Target: an HTH merR-type domain-containing protein from Bacteroidota, possibly a single domain of it.

Target sequence: MTTEINNTIHLKAYSIGELAKMYDINWRTLKKWIEPFESEVGKRRGRFYTIIQVKVIFEKLGMPSID

Starting antibody Fv, with heavy (HC) and light (LC) chains each numbered sequentially: VH: QVQLPESGPRLVKPSETLSLTCSVSGEPVDSVFYGWTWIRQHPGKGLEWIGNIFGSGDTDYSPSLKTRLTISIDTSKNQFYLRLNSATAADTAVYYCARTLRYRSRGGQLIIITDVWGQGTTVTVSS VL: DIVMTQSPLSLPVTPGEPASISCRSSQSLEDSDGSSALDWYLQKPGQSPQLLIYLASNRFSGVPDRFSGSGSGTYFTLKISRVEAEDVGVYYCMQSFQLPPTFGQGTKVEIK

This is the structural model for those sequences.
């Protein structure tokens, strides 16, 4: 099976639920992963992270799995 | 399409600083999707990971080298750099720059996959 | 550091025949989701390394399907179902489970 590693992930705004699904975890686990970096990410407005916040999340956590 | 030529002096005297440049073409060095990595290949010992840098400036260093090691990035030149102080003969190697993907597994592990490599440049540490 | 041990270190092959290379780690590379952070690279003569397999069994883009990876935990295998002349070079396994990533010693594949 040939898989292109980064073809399907776009840098855009995502909800915490969308990011959690991308990482294949529940949102409470994602919240725990983000917690050490919360000062750098900034606080979530409701359920969503902005494009800038998502960029920081991807840089600090690494990208979601492509599987 | 992404190319990563390495450049810098090929001969370094013992105790001096080994300095290399990786010039990234075909994509921005500050892309969130990638890290930028130095790896070296020792005569007879194979490959050794040196360290990684992101567009943000965050670094990961090999513990065995970290006291001598600086990796830096210049987004305006689209380049990243290796600086290894106090060179010895053990630092003689082919040095590669490389592009890495950095993934977080569902179990919480950071996974590093190196998908594009430079051509390599030979550095000899000798008097 | 996790020590990666490859076997064999030298592998003479006949074109058209299968080949198999093993890699052992000094500790498990398995994540809680069952995946293993083990990659395979090929360095052809005069070239830089190129990625073949990631996460033990996933072929990288453009890698022929005669290459397959298997294994989990501490023991991993790269198989070439029918060796071609272009497959010669040094094969390395690498763990990315913990810092620093570490490589096996390499397996040199040559035509007999």
């Amino acid at each position: 099976m040939t898989t292109e590693i980064n073809n399907t992930i776009h840098l855009k705004a995502y909800s915490i639920g969308e990011l959690a699904k991308m990482y294949d975890i529940n949102w409470r686990t994602l919240k725990k992963w983000i917690e050490p970096f919360e000062s750098e990410v900034g606080k979530r407005r409701g359920r969503f992270y902005t494009i800038i916040q998502v960029k920081v999340i991807f840089e600090k956590l690494g990208m979601p799995s492509i599987d | 399409q992404v190319q990563l030529p390495e450049s810098g002096p090929r001969l370094v005297k013992p105790s001096e600083t080994l300095s290399l440049t990786c010039s990234v073409s075909g994509e921005p060095v500050d892309s969130v999707f990638y890290g930028w990595t130095w790896i070296r290949q020792h005569p007879g010992k194979g490959l050794e990971w040196i360290g990684n840098i992101f567009g943000s400036g965050d670094t990961d260093y090999s513990p065995s080298l970290k006291t001598r090691l600086t990796i830096s990035i210049d987004t305006s030149k689209n380049q990243f750099y290796l600086r290894l102080n106090s060179a010895t003969a053990a630092d003689t190697a082919v040095y590669y720059c490389a592009r890495t993907l950095r993934y977080r597994s569902r179990g919480g592990q950071l996974i590093i996959i190196t998908d594009v490599w430079g051509q390599g440049t030979t550095v000899t540490v000798s008097s | 550091d996790i020590v990666m041990t490859q076997s064999p270190l030298s592998l003479p092959v006949t074109p058209g025949e299968p080949a198999s290379i093993s890699c052992r780690s000094s500790q498990s590379l398995e994540d809680s989701d069952g995946s293993s952070a083990l990659d395979w690279y090929l360095q052809k003569p005069g070239q830089s390394p190129q990625l073949l397999i990631y996460l033990a069994s996933n072929r990288f883009s453009g890698v022929p399907d005669r290459f397959s990876g298997s294994g989990s935990g501490t023991y991993f295998t790269l198989k070439i179902s029918r060796v071609e002349a272009e497959d010669v070079g040094v094969y390395y396994c690498m763990q990315s489970f913990q810092l620093p990533p570490t490589f096996g010693q390499g397996t040199k594949v040559e035509i007999k």

All structures and binding outcomes here are predictions from modeled interfaces, not measurements.

## Variant 1

The replacements are HC R102W, HC R104Q and LC N58L. HC R102 hydrogen-bonds to the backbone of target E59 and M63. HC R104 lies against target Y23, W33 and L61 and bonds to the L61 and M63 backbone. LC N58 has no stable contact.

Edited this way, the binder is predicted to bind far less strongly, and the starting antibody remains the working design. No reliable pose emerges, plausibly because two CDR-H3 arginines that grip the target backbone go at once.

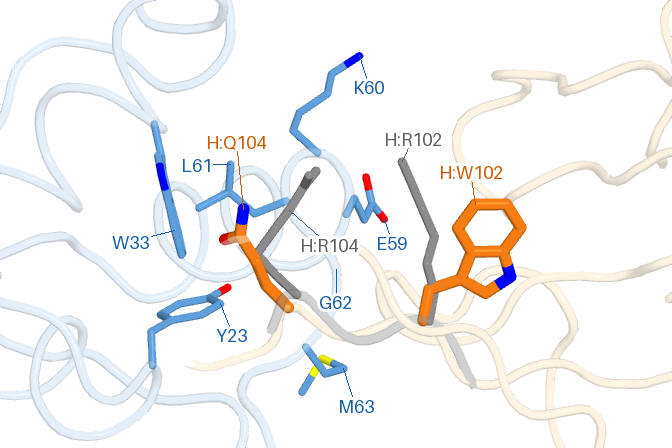
HC R104Q and R102W overlaid on the earlier pose near target Y23, W33, E59 and L61, with old side chains gray, new ones orange and target residues blue. Here and below, any dashes link polar atoms that lie close in one sampled model; a bond that most other predictions lack is treated as absent in the text.

## Variant 2

HC Y103V shrinks a residue resting on target M63 and I66, while HC R106Y replaces the salt-bridge partner of target D24.

The predicted effect on binding is strongly unfavorable, and the pair is dropped. The model cannot place the binder with confidence. Valine covers less surface and tyrosine has no charge to offer D24, so either could be responsible.

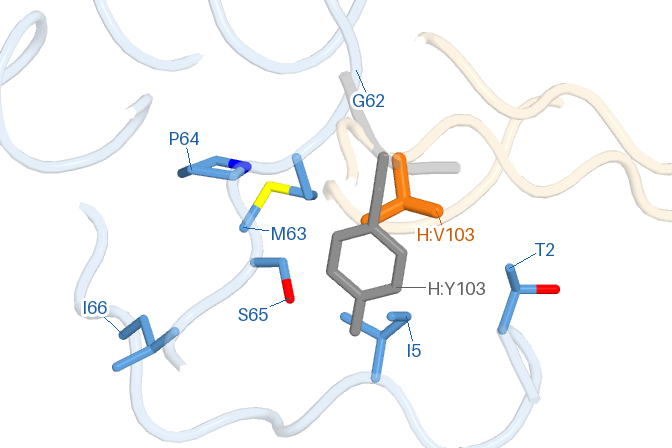
HC Y103V with target M63, P64, S65 and I66.

## Variant 3

This variant combines HC S56A, L101V and L110S with LC R59Y. HC S56 grazes target E59, HC L101 packs against target I5, and HC L110 brushes target L61 and G62. LC R59 has no lasting contact.

Quick pass: the set seems to hurt predicted binding and is not kept. The pose moves, HC V101 meets target M63, and the other three new residues hold no contact. HC F33 gains target L11 and F58, but HC D58 loses its salt bridge to target K60, which may contribute to the decline.

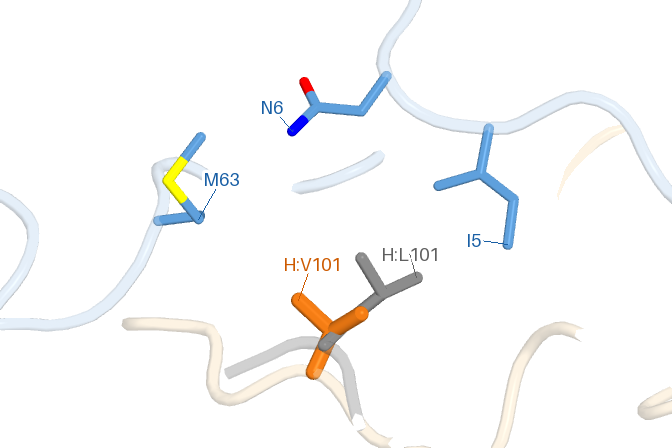
HC L101V with target I5, N6 and M63.

## Variant 4

HC F33Q, R106Y and L110M alter residues that respectively sit on target M63, pair with D24, and skim L61 and G62.

With these replacements, the binder is expected to bind less strongly, so the working design stands. In a shifted pose, HC Q33 still meets target M63, HC Y106 lies against D24 and D67, and HC M110 reaches L61. The D24 salt bridge is gone, as is the packing of HC Y103 on target I66 and HC R104 on L61. The new contacts apparently fail to compensate.

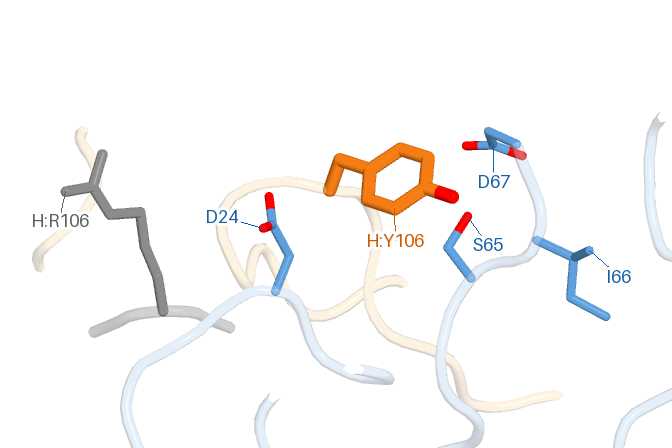
HC R106Y near target D24 and D67, with the old binder overlaid on the new pose.

## Variant 5

HC Y103R and R104K come with LC N58V and S61R. HC Y103 covers target M63 and I66, and HC R104 engages Y23, W33, L61 and M63. LC S61 lightly meets target T3 and E4, while LC N58 has no regular partner.

The computed effect is strongly unfavorable, and the variant is set aside without a dependable pose. Lysine preserves the charge at HC 104 but lacks arginine's flat, multiply hydrogen-bonding tip, one possible cause among several.

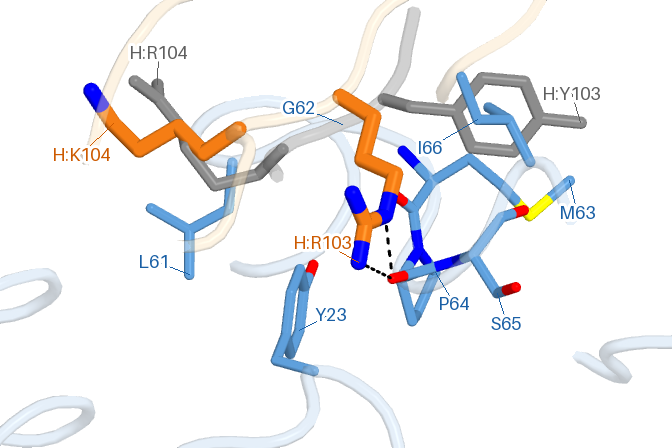
HC R104K and Y103R with target Y23, L61, M63 and I66.

## Variant 6

HC L101H replaces a leucine touching target I5. LC N58K adds a positive charge at a position with no steady contact.

At first look, the pair seems to help predicted binding, and it enters the working design. Neither new side chain holds a contact, though HC Y103 picks up target S65. The contacts do not clearly explain the gain or show which replacement supplies it.

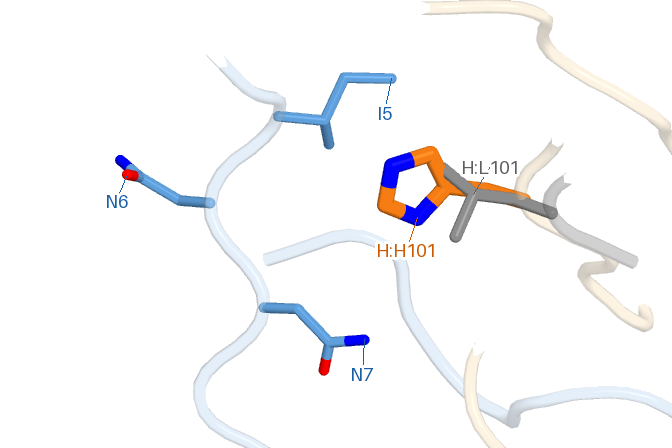
HC L101H with target I5, N6 and N7.

## Variant 7

HC R104K, G108A and D115T all fall in CDR-H3. HC R104 has its contacts with target Y23, W33, L61 and M63, HC G108 grazes W33, and HC D115 has no consistent partner.

So edited, the binder is predicted to bind much less strongly, and nothing carries forward. HC K104 packs against and hydrogen-bonds to target Y23 and keeps the M63 backbone bond, but loses W33 and L61. HC A108 and T115 hold no contact, and packing on target F58 and D24 is lost elsewhere. Positive charge alone seems insufficient at HC 104.

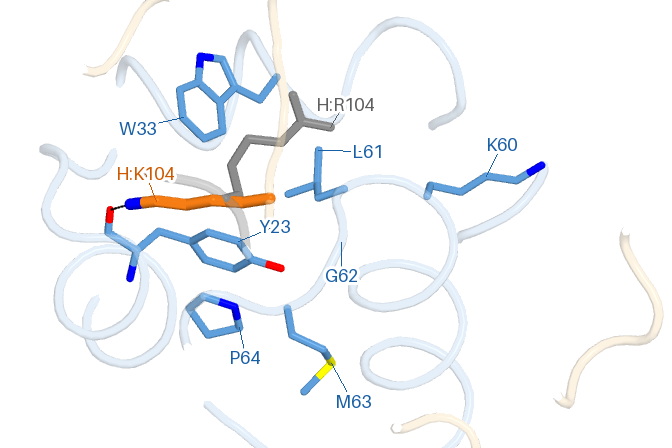
HC R104K with target Y23, W33, L61 and M63.

## Variant 8

The replacements are HC R104F, S105I and L110Y, plus LC F60D. Beside the contacts of HC R104 around target Y23, W33 and L61, HC S105 just reaches W33 and HC L110 just reaches L61. LC F60 currently has no stable contact.

The modeled effect is strongly unfavorable, and the set is discarded. No trustworthy pose forms. Phenylalanine cannot donate arginine's side-chain hydrogen bonds, and the two bulkier neighbors may crowd the loop.

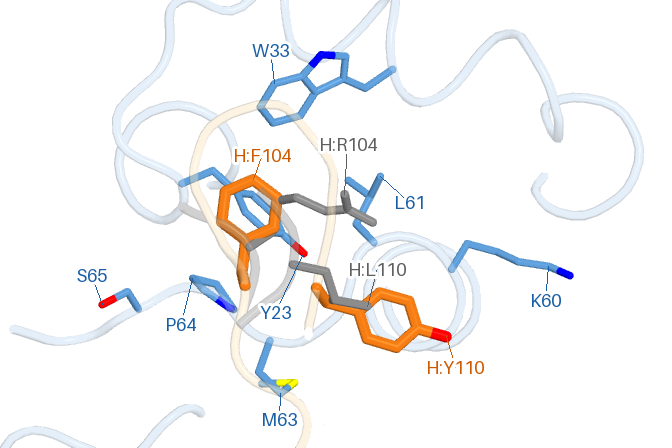
HC R104F and L110Y with target Y23, W33 and L61.

## Variant 9

HC S105Y enlarges the serine skimming target W33. HC R106K replaces an arginine that meets target D24 through packing, a salt bridge and a backbone hydrogen bond.

Quick pass: the pair seems to hurt predicted binding badly and is not kept. The binder repositions, leaving HC Y105 faintly touching target S65 and HC K106 only grazing D24, S65 and D67. HC D58 also comes near the like-charged target E40. The large ring may displace the loop, though its effect is not isolated.

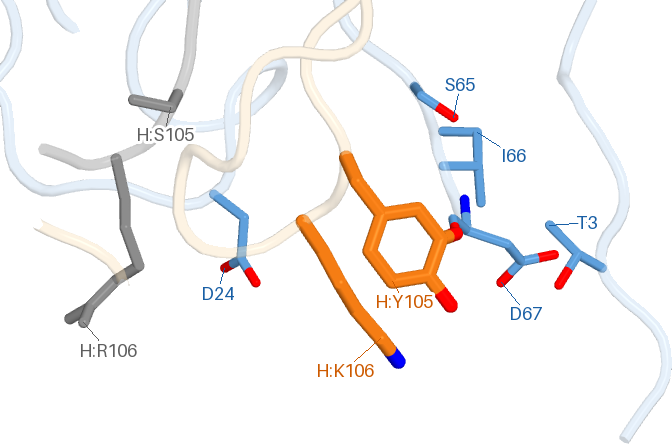
HC R106K and S105Y near target D24, S65 and D67, with the old binder overlaid on the new pose.

## Variant 10

HC R99K, S105D and R106D accompany LC F60L. HC S105 brushes target W33 and HC R106 pairs with D24. The other two have no steady contacts.

With these changes, binding is predicted to be far weaker, and the working design stays. The model finds no convincing pose. Two new carboxylates near target D24 would likely turn attraction into repulsion.

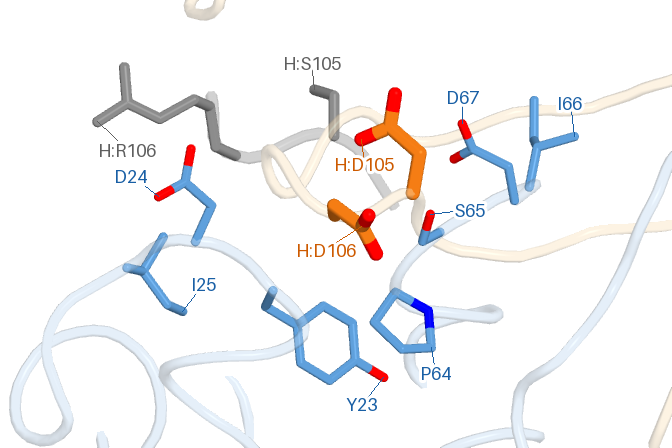
HC R106D and S105D overlaid on the earlier pose near target Y23, D24 and D67.

## Variant 11

HC F33Y, Y103I and S105G are combined with LC S61D. HC F33 rests on target I9 and M63, HC Y103 spans P64, S65 and I66, and HC S105 grazes W33. LC S61 has no lasting contact.

The predicted effect is strongly unfavorable, and the set is dropped. In an altered pose, HC Y33 meets target I5 and M63, and HC I103 moves to T3. HC G105 skims target S65, LC D61 skims M1, and HC R106 stops packing on D24. Glycine may loosen the loop, but the cause remains unresolved.

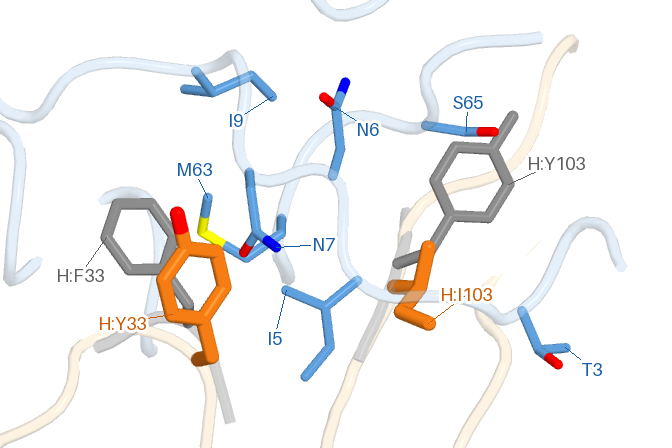
HC F33Y and Y103I with target T3, I5, I9 and M63.

## Variant 12

HC G55S, Y103I and G107S come with LC P101A. HC Y103 lies along target P64 to I66, and HC G107 lightly touches W33. HC G55 and LC P101 have no regular partners.

On a quick read, the set seems to help predicted binding, and all four replacements join the working design. HC S55 gains a hydrogen bond to target E59, a plausible benefit. HC I103 retains only S65, HC S107 still grazes W33, and LC A101 holds no contact. Isoleucine is evidently tolerated at HC 103, so it probably does not explain variant 11 alone.

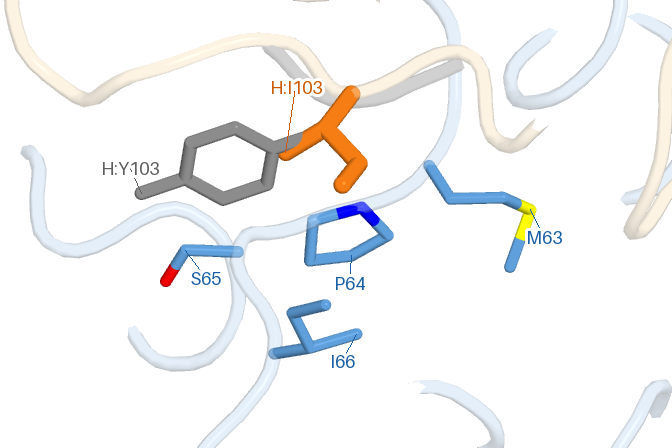
HC Y103I with target P64, S65 and I66.

## Variant 13

HC R106K changes the salt-bridge partner of target D24, and LC L29V shortens a residue without stable contact.

This binder is predicted to bind about as strongly, so the working design is unchanged. HC K106 keeps both the packing and the salt bridge, while LC V29 makes no contact. Lysine appears adequate here, which points toward HC S105Y as the trouble in variant 9.

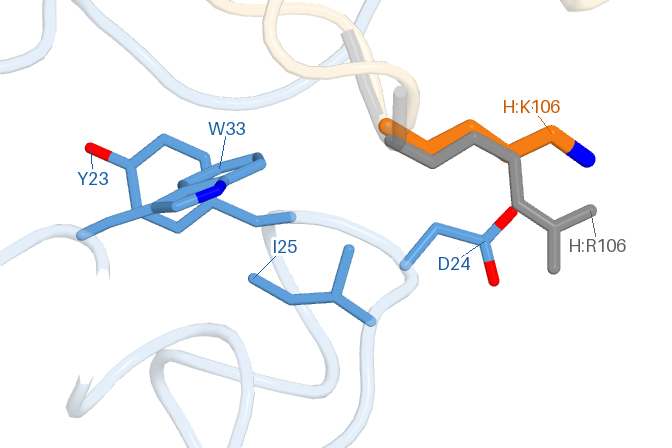
HC R106K with target Y23, D24, I25 and W33.

## Variant 14

HC H101N replaces a histidine that now rests on target I5. LC R59K swaps cations at a position with no steady partner.

The computed effect is essentially null, and neither is adopted. HC N101 still meets target I5, and LC K59 gains nothing. This contact does not seem to require a ring.

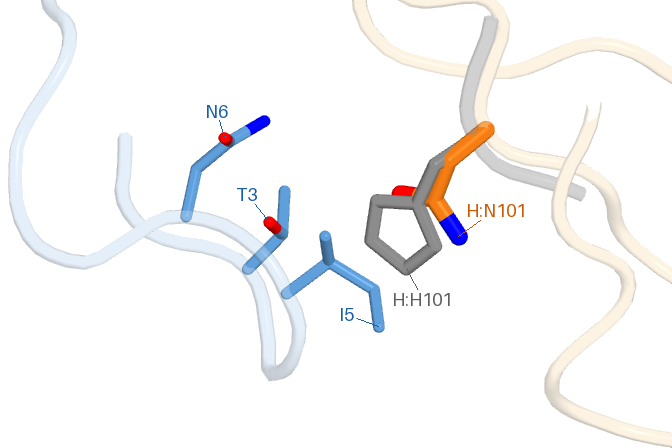
HC H101N with target T3, I5 and N6.

## Variant 15

HC R104S shortens the residue engaging target Y23, W33, L61 and M63, while HC R106K alters the partner of D24.

Quick pass: the pair seems to hurt predicted binding severely and is discarded. HC S104 keeps target Y23 and the M63 backbone bond but loses W33 and L61. HC K106 preserves its salt bridge, as in the neutral variant 13, so the loss of HC R104 is very likely responsible.

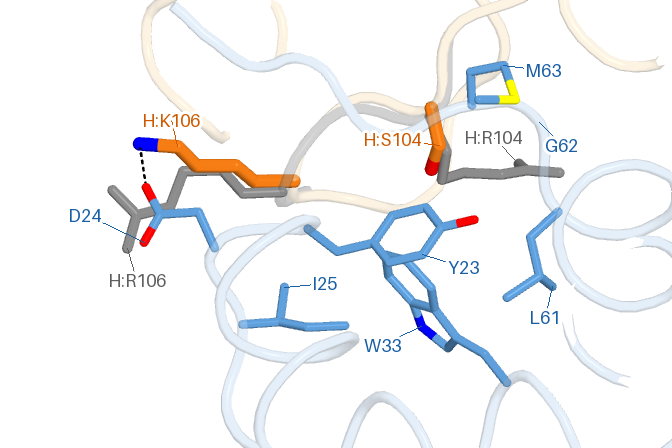
HC R104S and R106K with target Y23, D24, W33 and L61.

## Variant 16

HC S56R and R106I accompany LC Y54F and S61I. HC S56 touches target E59 and HC R106 pairs with D24. LC Y54, in the framework, rests on target I5, and LC S61 grazes E4.

Edited like this, the binder is expected to bind far less strongly, and the working design stands. HC R56 packs against target E59 without a salt bridge. LC F54 adds target T3, while LC I61 bonds to the T3 backbone and packs against E4. HC I106 touches D24 but cannot pair with its charge, a loss that may outweigh those additions.

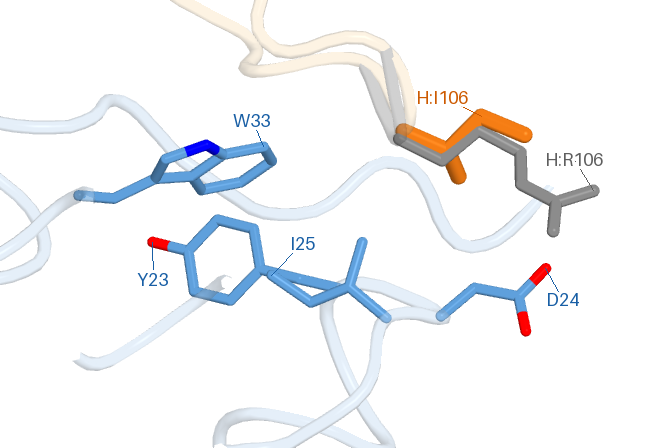
HC R106I with target Y23, D24, I25 and W33.

## Variant 17

The replacements are HC I103V, S105D and L110R. HC I103 sits on target S65, HC S105 skims W33, and HC L110 skims L61.

The modeled effect is strongly unfavorable, and none is kept. HC V103 and D105 retain the old contacts, HC R110 holds none, and LC F60 loses target I5. These small differences hardly explain so large a drop. An unwelcome charge at HC 105 or 110 is one possibility.

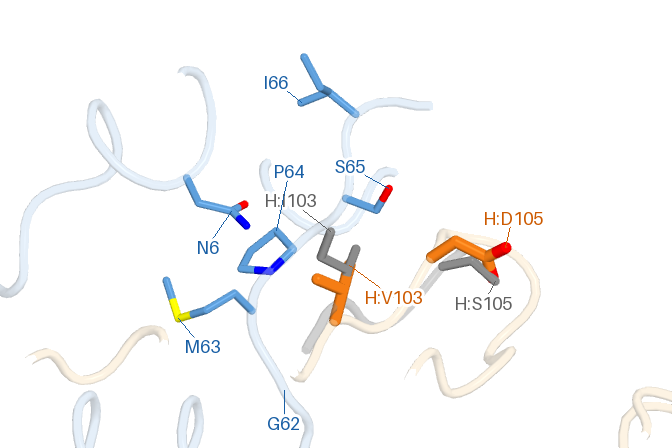
HC I103V and S105D with target M63, P64, S65 and I66.

## Variant 18

HC F54Y and R106K come with LC F60A. HC F54 has no stable contact, HC R106 pairs with target D24, and LC F60 packs against target I5.

At first look, the set seems to help predicted binding, and it becomes the working design. HC Y54 holds no contact, HC K106 keeps the salt bridge, and LC A60 just brushes target T3 and E4. HC D115 now meets target E4 and hydrogen-bonds to the I5 backbone, and HC F33 gains L11. Removing the LC ring may let the target's N-terminus settle closer, though no variant isolates this.

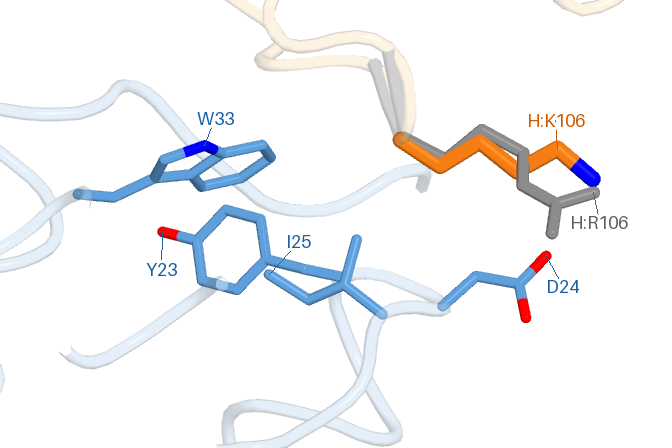
HC R106K with target Y23, D24, I25 and W33.

## What the predictions favor

Variant 18 is the best design overall, with a confidently modeled interface and far better predicted binding than the start. It carries HC F54Y, G55S, L101H, Y103I, R106K and G107S, and LC N58K, F60A and P101A.

Final sequence: VH: QVQLPESGPRLVKPSETLSLTCSVSGEPVDSVFYGWTWIRQHPGKGLEWIGNIYSSGDTDYSPSLKTRLTISIDTSKNQFYLRLNSATAADTAVYYCARTHRIRSKSGQLIIITDVWGQGTTVTVSS VL: DIVMTQSPLSLPVTPGEPASISCRSSQSLEDSDGSSALDWYLQKPGQSPQLLIYLASKRASGVPDRFSGSGSGTYFTLKISRVEAEDVGVYYCMQSFQLPATFGQGTKVEIK

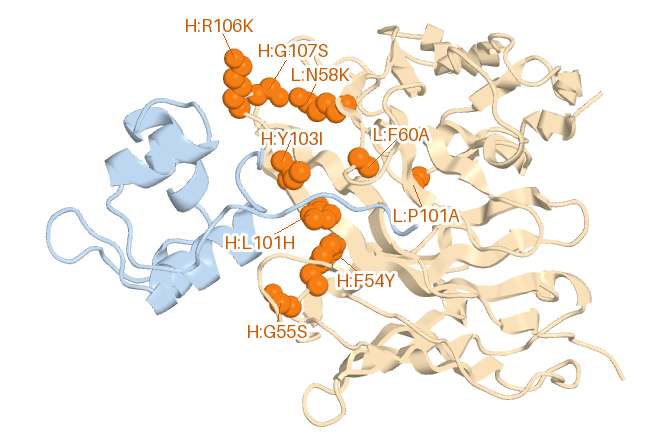
The final complex, with the target pale blue, the binder pale orange and side chains that differ from the start as orange spheres.

The clearest preference is for arginine at HC 104, packing against target Y23, W33 and L61 and hydrogen-bonding to the backbone. HC R102 secures the neighboring backbone at target E59 and M63. HC 106 favors a positive side chain, arginine or lysine, opposite target D24.

In the final model, hydrophobic HC V32 and F33 cover a patch that includes target I9, L11, F58 and M63. Target I5 is surrounded by HC H101, I113 and D115 and LC L51 and Y54, and a small residue at LC 60 is compatible with this fit. HC R99 pairs with target E4 and LC K58 with target D67, suggesting that cations suit these acidic ends.

The predictions argue against replacing HC R104, even with lysine, and against removing or reversing the charge at HC 106. Every variant altering HC S105 or L110 also fares worse, always alongside other replacements, so both are best retained despite their slight contacts.